The target was a calcineurin-like phosphoesterase domain-containing protein from Chloroflexota, possibly a single domain of it.

Target sequence: MDYDPRTKLFPGVGRAPVRVGIVSDTYDNREGLKLLLDRLLVSGARWLFHCGGLGSAALVDLLKPWQVYIVAGEKERDRAAIENALQKARLQANLPTELTLTIEGVRIGLCRGDNLSLVNRWARSGEFDYIFHGHTLRRRDEMLGRTRVINPGALGGPRYQSRSGCLLDLMSGELKVIEIADSR

Starting minibinder sequence: VVGSSAYKTPDRGVAFIEYPAEERPPRPRVTPDDDPDDDSDWRPVAEATSRDPETGLVVLQINLERVR

Computed backbone of the complex, before any changes:
Amino acid sequence: MDYDPRTKLFPGVGRAPVRVGIVSDTYDNREGLKLLLDRLLVSGARWLFHCGGLGSAALVDLLKPWQVYIVAGEKERDRAAIENALQKARLQANLPTELTLTIEGVRIGLCRGDNLSLVNRWARSGEFDYIFHGHTLRRRDEMLGRTRVINPGALGGPRYQSRSGCLLDLMSGELKVIEIADSR
Amino acid sequence: VVGSSAYKTPDRGVAFIEYPAEERPPRPRVTPDDDPDDDSDWRPVAEATSRDPETGLVVLQINLERVR
């Protein structure tokens, strides 16, 4: 059976997908993070955004196959060890509280989400297509002006919702919330 | 440009460039590792910017992919 490509053949009709994974607030839940990352990988994502709350430097080895971007709050657990592990794995030079990015022309703000004035300031600026954040432990998907603000939910920590992450096609805007079964 | 480094695997590369926030972002030719036996073309696919709180420098990360 021939695979019919989902990519449009002509300019202006469609674009090749750029699939990214969005995860947050792992709180040292290695099993949950691994399960979600495996699901994202089979779905064709190669970019990974972690919005903070990794919880342990030991989890950095799970990030090694990814084109990863990760932030952390100023007071996060294990912050210095996580930064050192990222540097040793050659994934990221430091562990910032915020990153601004362009991937294939798409403008993204990545932040922890504990500073609501930053999220609002970025959204009001009109300079971003997406903002990804965590911290609240609750899923979010809303437009603020022209900017789409996404919180993928949490993979660990206090339980307010099912454990989740997101698969997003940056080009089409198609978002899938991936919920995992996790007894924690 | 205050500093730079780069890494590569067979399929991907990354470059890190540090510069003062008051200066224009540098636009160097970005290639992962200087390898005279590697004349592949590399295409930038992502750029990420942060501020190093200890130095005050802007850290520019450029992700690359091998074109061929």

All structures and outcomes here came from computer prediction, and nothing was measured in the lab.

The first variant, Ala21Pro+Pro53Glu, changed two binder loop residues that had no stable contact with the target. Predicted binding was improved, and this became the parent sequence. Pro21 made no lasting contact, and Glu53 lay near the target's Glu74, a normally unfavorable pairing of like charges. Elsewhere, binder Val45 gained packing against target Glu104 and binder Ser50 a hydrogen bond to target Asn94, while binder Arg12 lost its bond to the target's Trp66 backbone. The benefit may have been indirect, through altered loop shape.

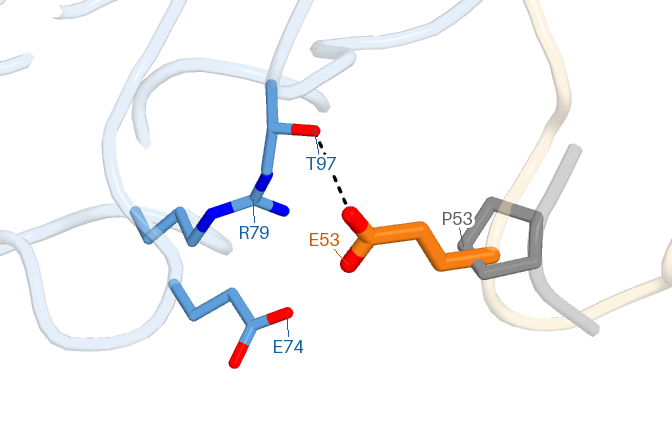
Pro53Glu beside target Glu74, Arg79 and Thr97, with the old side chain in gray, the new one in orange and target residues in blue. In every panel, a dashed line is a polar contact in that particular model; a bond that most other predictions lack is treated as absent in the text.

Glu47Gln+Glu53Tyr replaced that loop glutamate near target Glu74, along with a residue in the binder's third strand that shared a backbone hydrogen bond with target Thr102. The variant ranked worse than the parent sequence. Gln47 kept the backbone bond and Tyr53 settled against target Glu74, Arg79 and Thr97, but binder Val45 no longer rested on target Glu104. Removing a like-charge pair and adding aromatic packing was not enough to help.

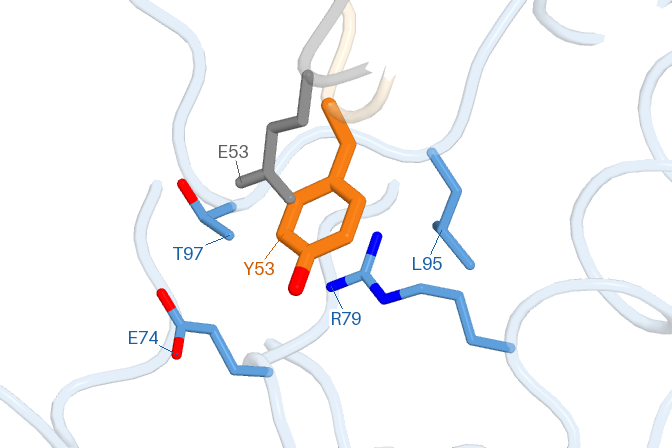
Glu53Tyr with target Glu74, Arg79, Leu95 and Thr97.

In Tyr7His+Arg51Ile, the first-strand tyrosine had leaned on target Arg90, and the third-strand arginine had only grazed target Asn94 and Pro96. Computed binding went down sharply, with no reliable placement of the binder. Histidine's smaller ring may have covered Arg90 less well, although losing Arg51 could equally have been responsible.

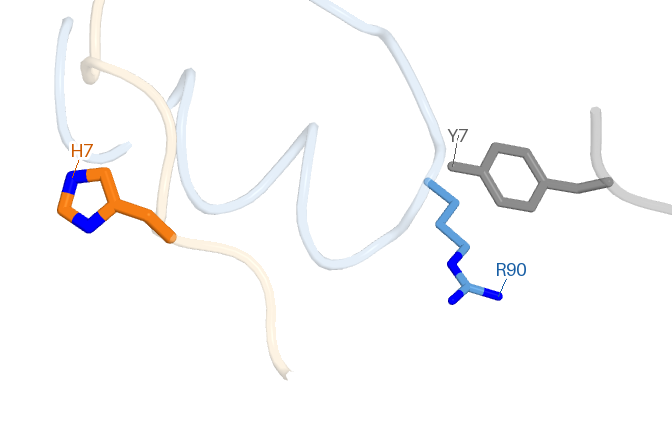
Tyr7His near target Arg90, overlaid on the parent's pose.

Arg51Gln+Glu65Asp removed the same lightly touching arginine and shortened a fourth-strand glutamate that sat near the like-charged target Glu104. The modelled interface deteriorated severely, leaving the binder's position uncertain. Both Arg51 replacements removed a positive charge, so that charge may have mattered beyond its slight contacts, but neither was tried alone.

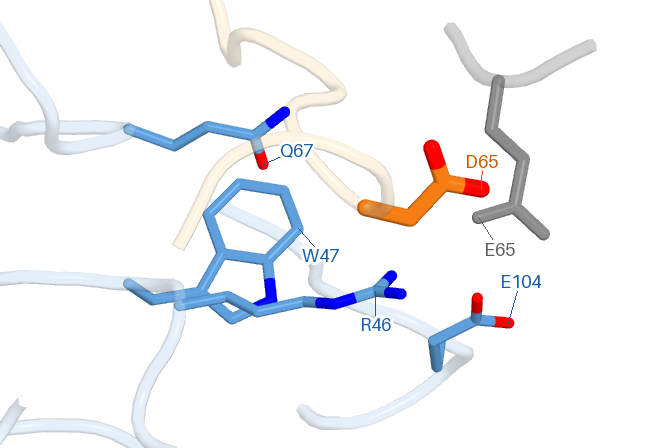
Glu65Asp among target Arg46, Trp47, Gln67 and Glu104, overlaid on the parent's pose.

Val45Leu+Glu65Ala paired that glutamate near target Glu104 with a third-strand valine, which lay against target Trp47 and Glu104 and formed a backbone hydrogen bond with the latter. The edits were predicted to diminish binding greatly, and no dependable complex emerged. Leucine favors strands less than valine does, which might have disturbed the backbone pairing. Any relief from removing Glu65's charge did not save the variant.

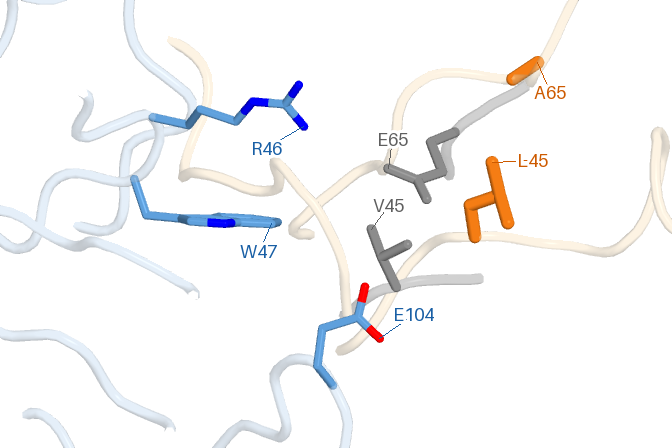
Val45Leu+Glu65Ala with target Arg46, Trp47 and Glu104, overlaid on the parent's pose.

Ala46Val+Thr49Ser also fell in the third strand, where Ala46 nestled against target Trp47 and Ile103 and the Thr49 backbone bonded to target Thr100. Predicted binding was much reduced, and the binder could not be placed with confidence. Valine may have been too bulky for the alanine's space, or serine may have supported the strand less well than threonine.

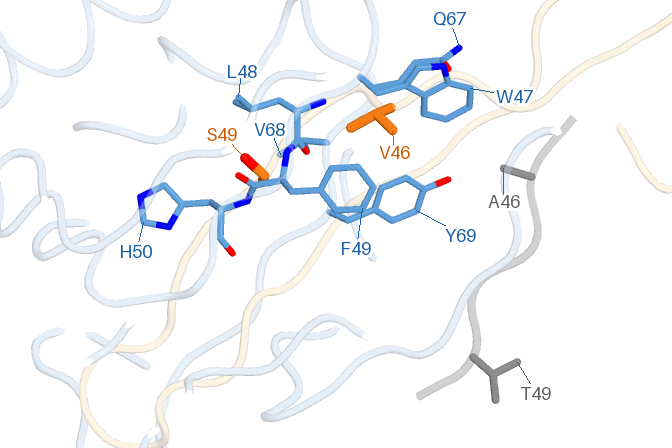
Ala46Val+Thr49Ser near target Trp47, Gln67, Val68 and Tyr69, overlaid on the parent's pose.

Val45Ile+Thr49Val altered the residues whose backbones paired with target Glu104 and Thr100, the first of which also touched target Trp47. This variant ranked far worse and gave no trustworthy pose. Both new residues suit strands, so strand preference was an unlikely explanation. Extra bulk at 45 or the missing hydroxyl at 49 may have mattered.

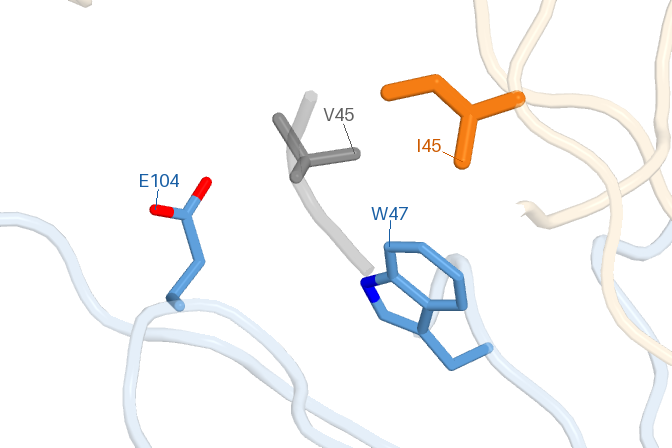
Val45Ile beside target Trp47 and Glu104, overlaid on the parent's pose.

Tyr7His+Glu47Ile combined a change to the tyrosine on target Arg90 with one to the glutamate whose backbone bonded to target Thr102. Computed binding fell steeply, and the binding arrangement was left unresolved. A second large loss with His7 cast suspicion on that edit, though Ile47 also put a hydrophobic side chain in place of a charged one.

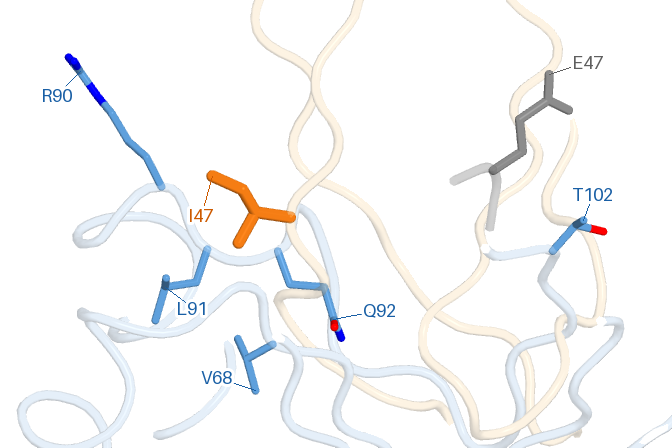
Glu47Ile with target Val68, Arg90, Leu91, Gln92 and Thr102, overlaid on the parent's pose.

Pro10Gly+Pro26Lys exchanged two loop prolines, neither in steady touch with the target. The modelled interface improved greatly, and the variant became the parent sequence. The new residues also stayed off the target. However, binder Phe16 now reached target Leu91 and binder Val59 met target Asn94, while binder Ala48 lost its packing on target Leu101. Proline restricts the backbone, so freeing one or both loops may have let the strands seat better.

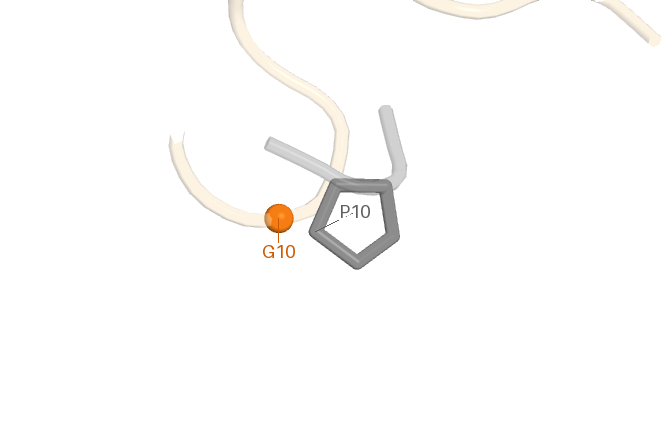
Pro10Gly, with no target residue close enough to draw.

Gly13Ala+Val59Ile added a carbon to a second-strand glycine with no stable target contact and to the fourth-strand valine on target Asn94. Predicted binding was essentially unchanged, and the parent sequence was kept. Ala13 made no lasting contact and Ile59 rested on Asn94 as valine had, suggesting that the extra bulk fitted but added little.

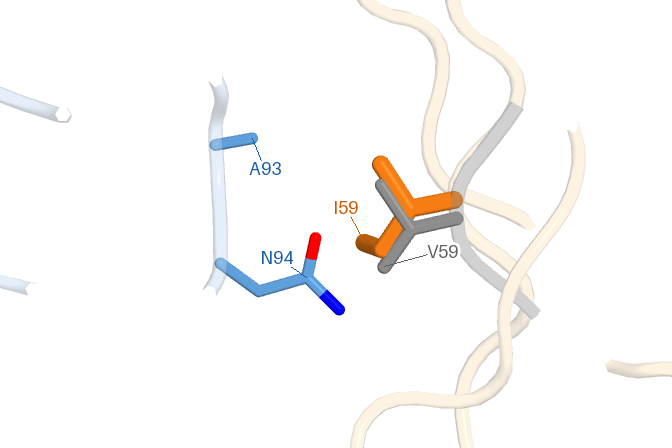
Val59Ile beside target Ala93 and Asn94.

Gly13Ala+Pro28Val joined the same glycine edit to one at a loop proline, which likewise lacked a steady target contact. The pair was predicted to boost binding and was carried forward as the parent sequence. Neither new residue engaged the target, but binder Ala48 regained target Leu101, while binder Arg12 lost a hydrogen bond to the target's Pro65 backbone. The earlier neutral result with Ala13 hinted at a role for Val28, perhaps through loop shape, without isolating it.

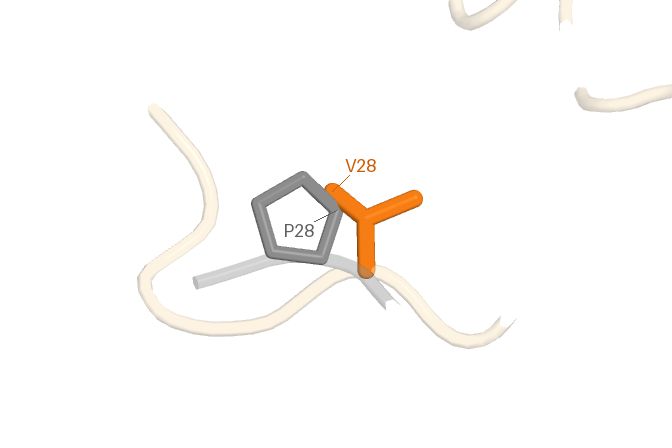
Pro28Val, with no target residue near enough to show.

Tyr7Ser+Arg43Glu replaced the tyrosine on target Arg90 and a third-strand arginine that formed a salt bridge with target Glu104. Computed binding went down a long way. Ser7 only brushed Arg90, and Glu43 held no stable contact. Binder Phe16 also lost target Arg90 and Leu91, and binder Val59 lost target Asn94. Removing the ring and reversing the charge facing Glu104 could each have loosened the interface.

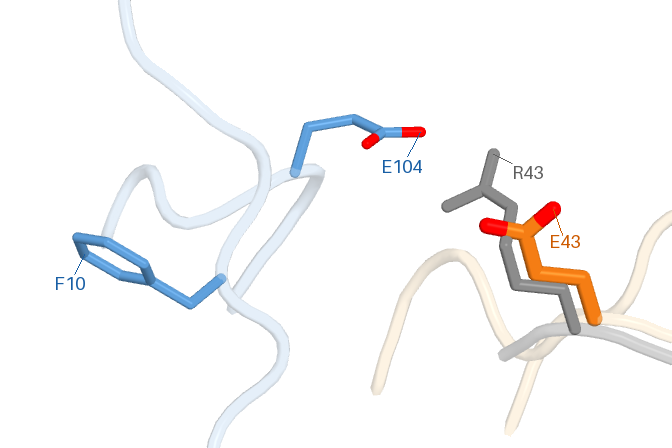
Arg43Glu with target Phe10 and Glu104.

Ala46Thr+Ser50Thr enlarged two third-strand residues. Ala46 had fitted against target Trp47 and Ile103, while Ser50 had hydrogen-bonded to target Asn94 and touched Pro96 and Leu99. The variant ranked far worse, with no credible docked structure. As with valine earlier, a branched side chain at 46 may have crowded a tight site, though threonine could have done the same at 50.

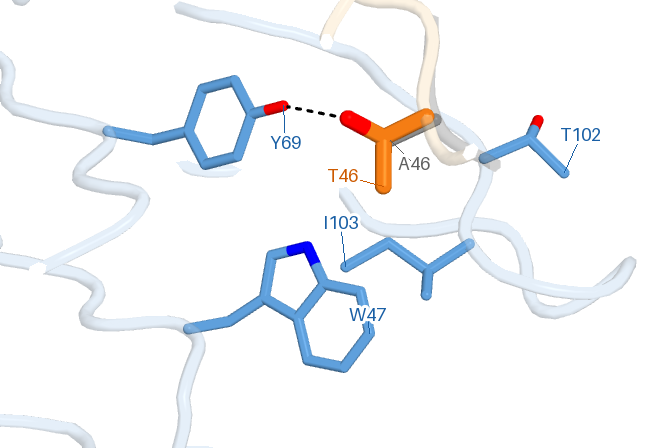
Ala46Thr among target Trp47, Tyr69, Thr102 and Ile103.

In Phe16Asn+Val59Arg, the second-strand phenylalanine had spread across target Arg90, Leu91, Gln92 and Ala93, and the valine had adjoined target Asn94. Predicted binding was strongly reduced. Arg59 still lay on Asn94, but Asn16 barely reached Ala93. Binder Ser50 lost target Leu99, and binder Asp52 moved away from the like-charged target Glu83. A small polar side chain probably could not replace the ring's broad cover of this loop, although Arg59 may have contributed.

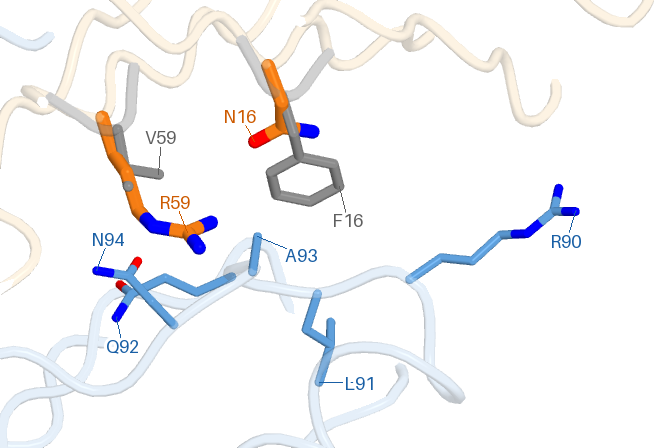
Phe16Asn+Val59Arg along the target loop from Arg90 to Asn94.

Thr49Asp+Asn63Leu changed the threonine paired with the target's Thr100 backbone and a fourth-strand asparagine that touched target Trp47 and hydrogen-bonded to target Tyr69. The modelled interface deteriorated markedly. Asp49 kept the backbone bond, and Leu63 packed against Trp47 and Gln67 but could not bond to Tyr69. Binder Arg12 lost target Gln67, and binder Phe16 lost target Arg90 and Leu91. Both the missing hydrogen bond and aspartate's poor fit to strands were plausible causes.

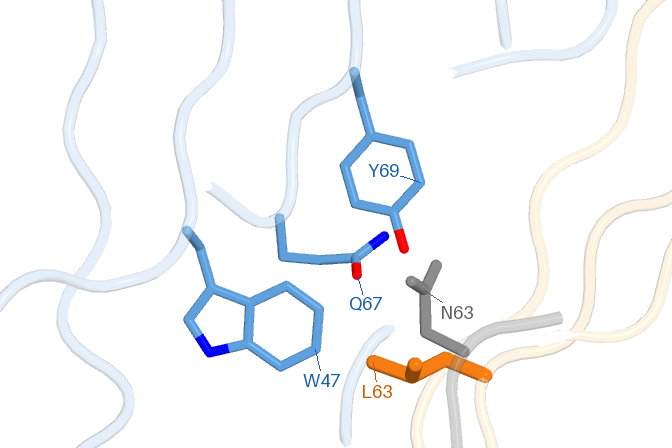
Asn63Leu with target Trp47, Gln67 and Tyr69.

Asp33Asn+Val45Ile altered a loop aspartate that skimmed target Arg90 and the valine against target Trp47 and Glu104. Computed binding went down, and the edits were not kept. Ile45 preserved valine's packing and backbone bond, Asn33 had no steady contact, and binder Arg12 gained a hydrogen bond to target Gln67. These contacts did not clearly explain the decline, though a weak attraction to Arg90 may have been lost.

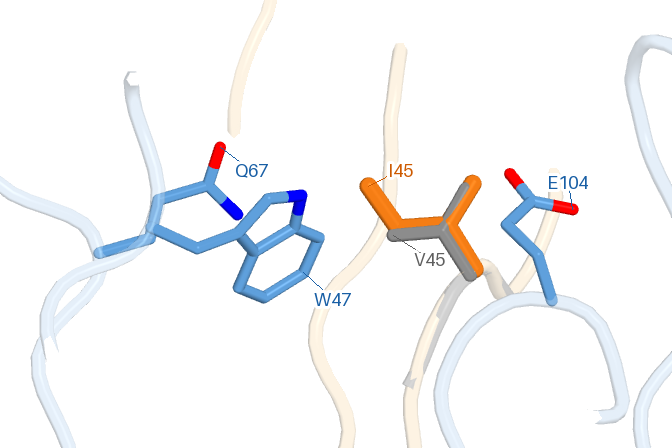
Val45Ile with target Trp47, Gln67 and Glu104.

The best design carried Pro10Gly+Gly13Ala+Ala21Pro+Pro26Lys+Pro28Val+Pro53Glu. It ranked far better than the start, and its interface was predicted with confidence.

Final sequence: VVGSSAYKTGDRAVAFIEYPPEERPKRVRVTPDDDPDDDSDWRPVAEATSRDEETGLVVLQINLERVR

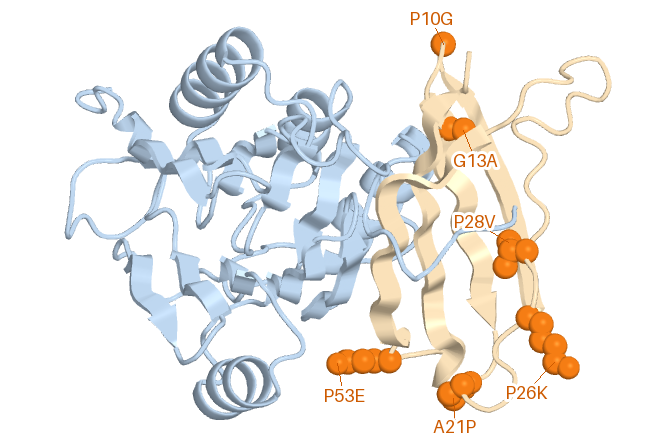
The final complex, with the target in pale blue, the binder in pale orange and side chains that differ from the start as orange spheres.

The predictions favored a binder strand that paired Val45, Glu47 and Thr49 with the backbone of target Glu104, Thr102 and Thr100. Along it, they favored small binder residues: Ala46 against target Trp47 and Ile103, Ala48 against target Tyr69 and Leu101, and Ser50 bonding to target Asn94. Around the strand, the preferred binder had aromatic Tyr7 and Phe16 on the target's Arg90–Ala93 loop, positive Arg43 facing target Glu104, polar Asn63 bonding to target Tyr69, and valine or isoleucine at 59.

Because edits came in pairs, these preferences remained inferences. The predictions argued against enlarging binder positions 45, 46 or 50, shrinking the aromatics, reversing the charge at 43, or replacing Thr49, Arg51 or Asn63, and relieving like-charge pairs brought no gain in the variants tried. The improvements came from leaving the main contact residues intact and editing around them, chiefly at loop prolines.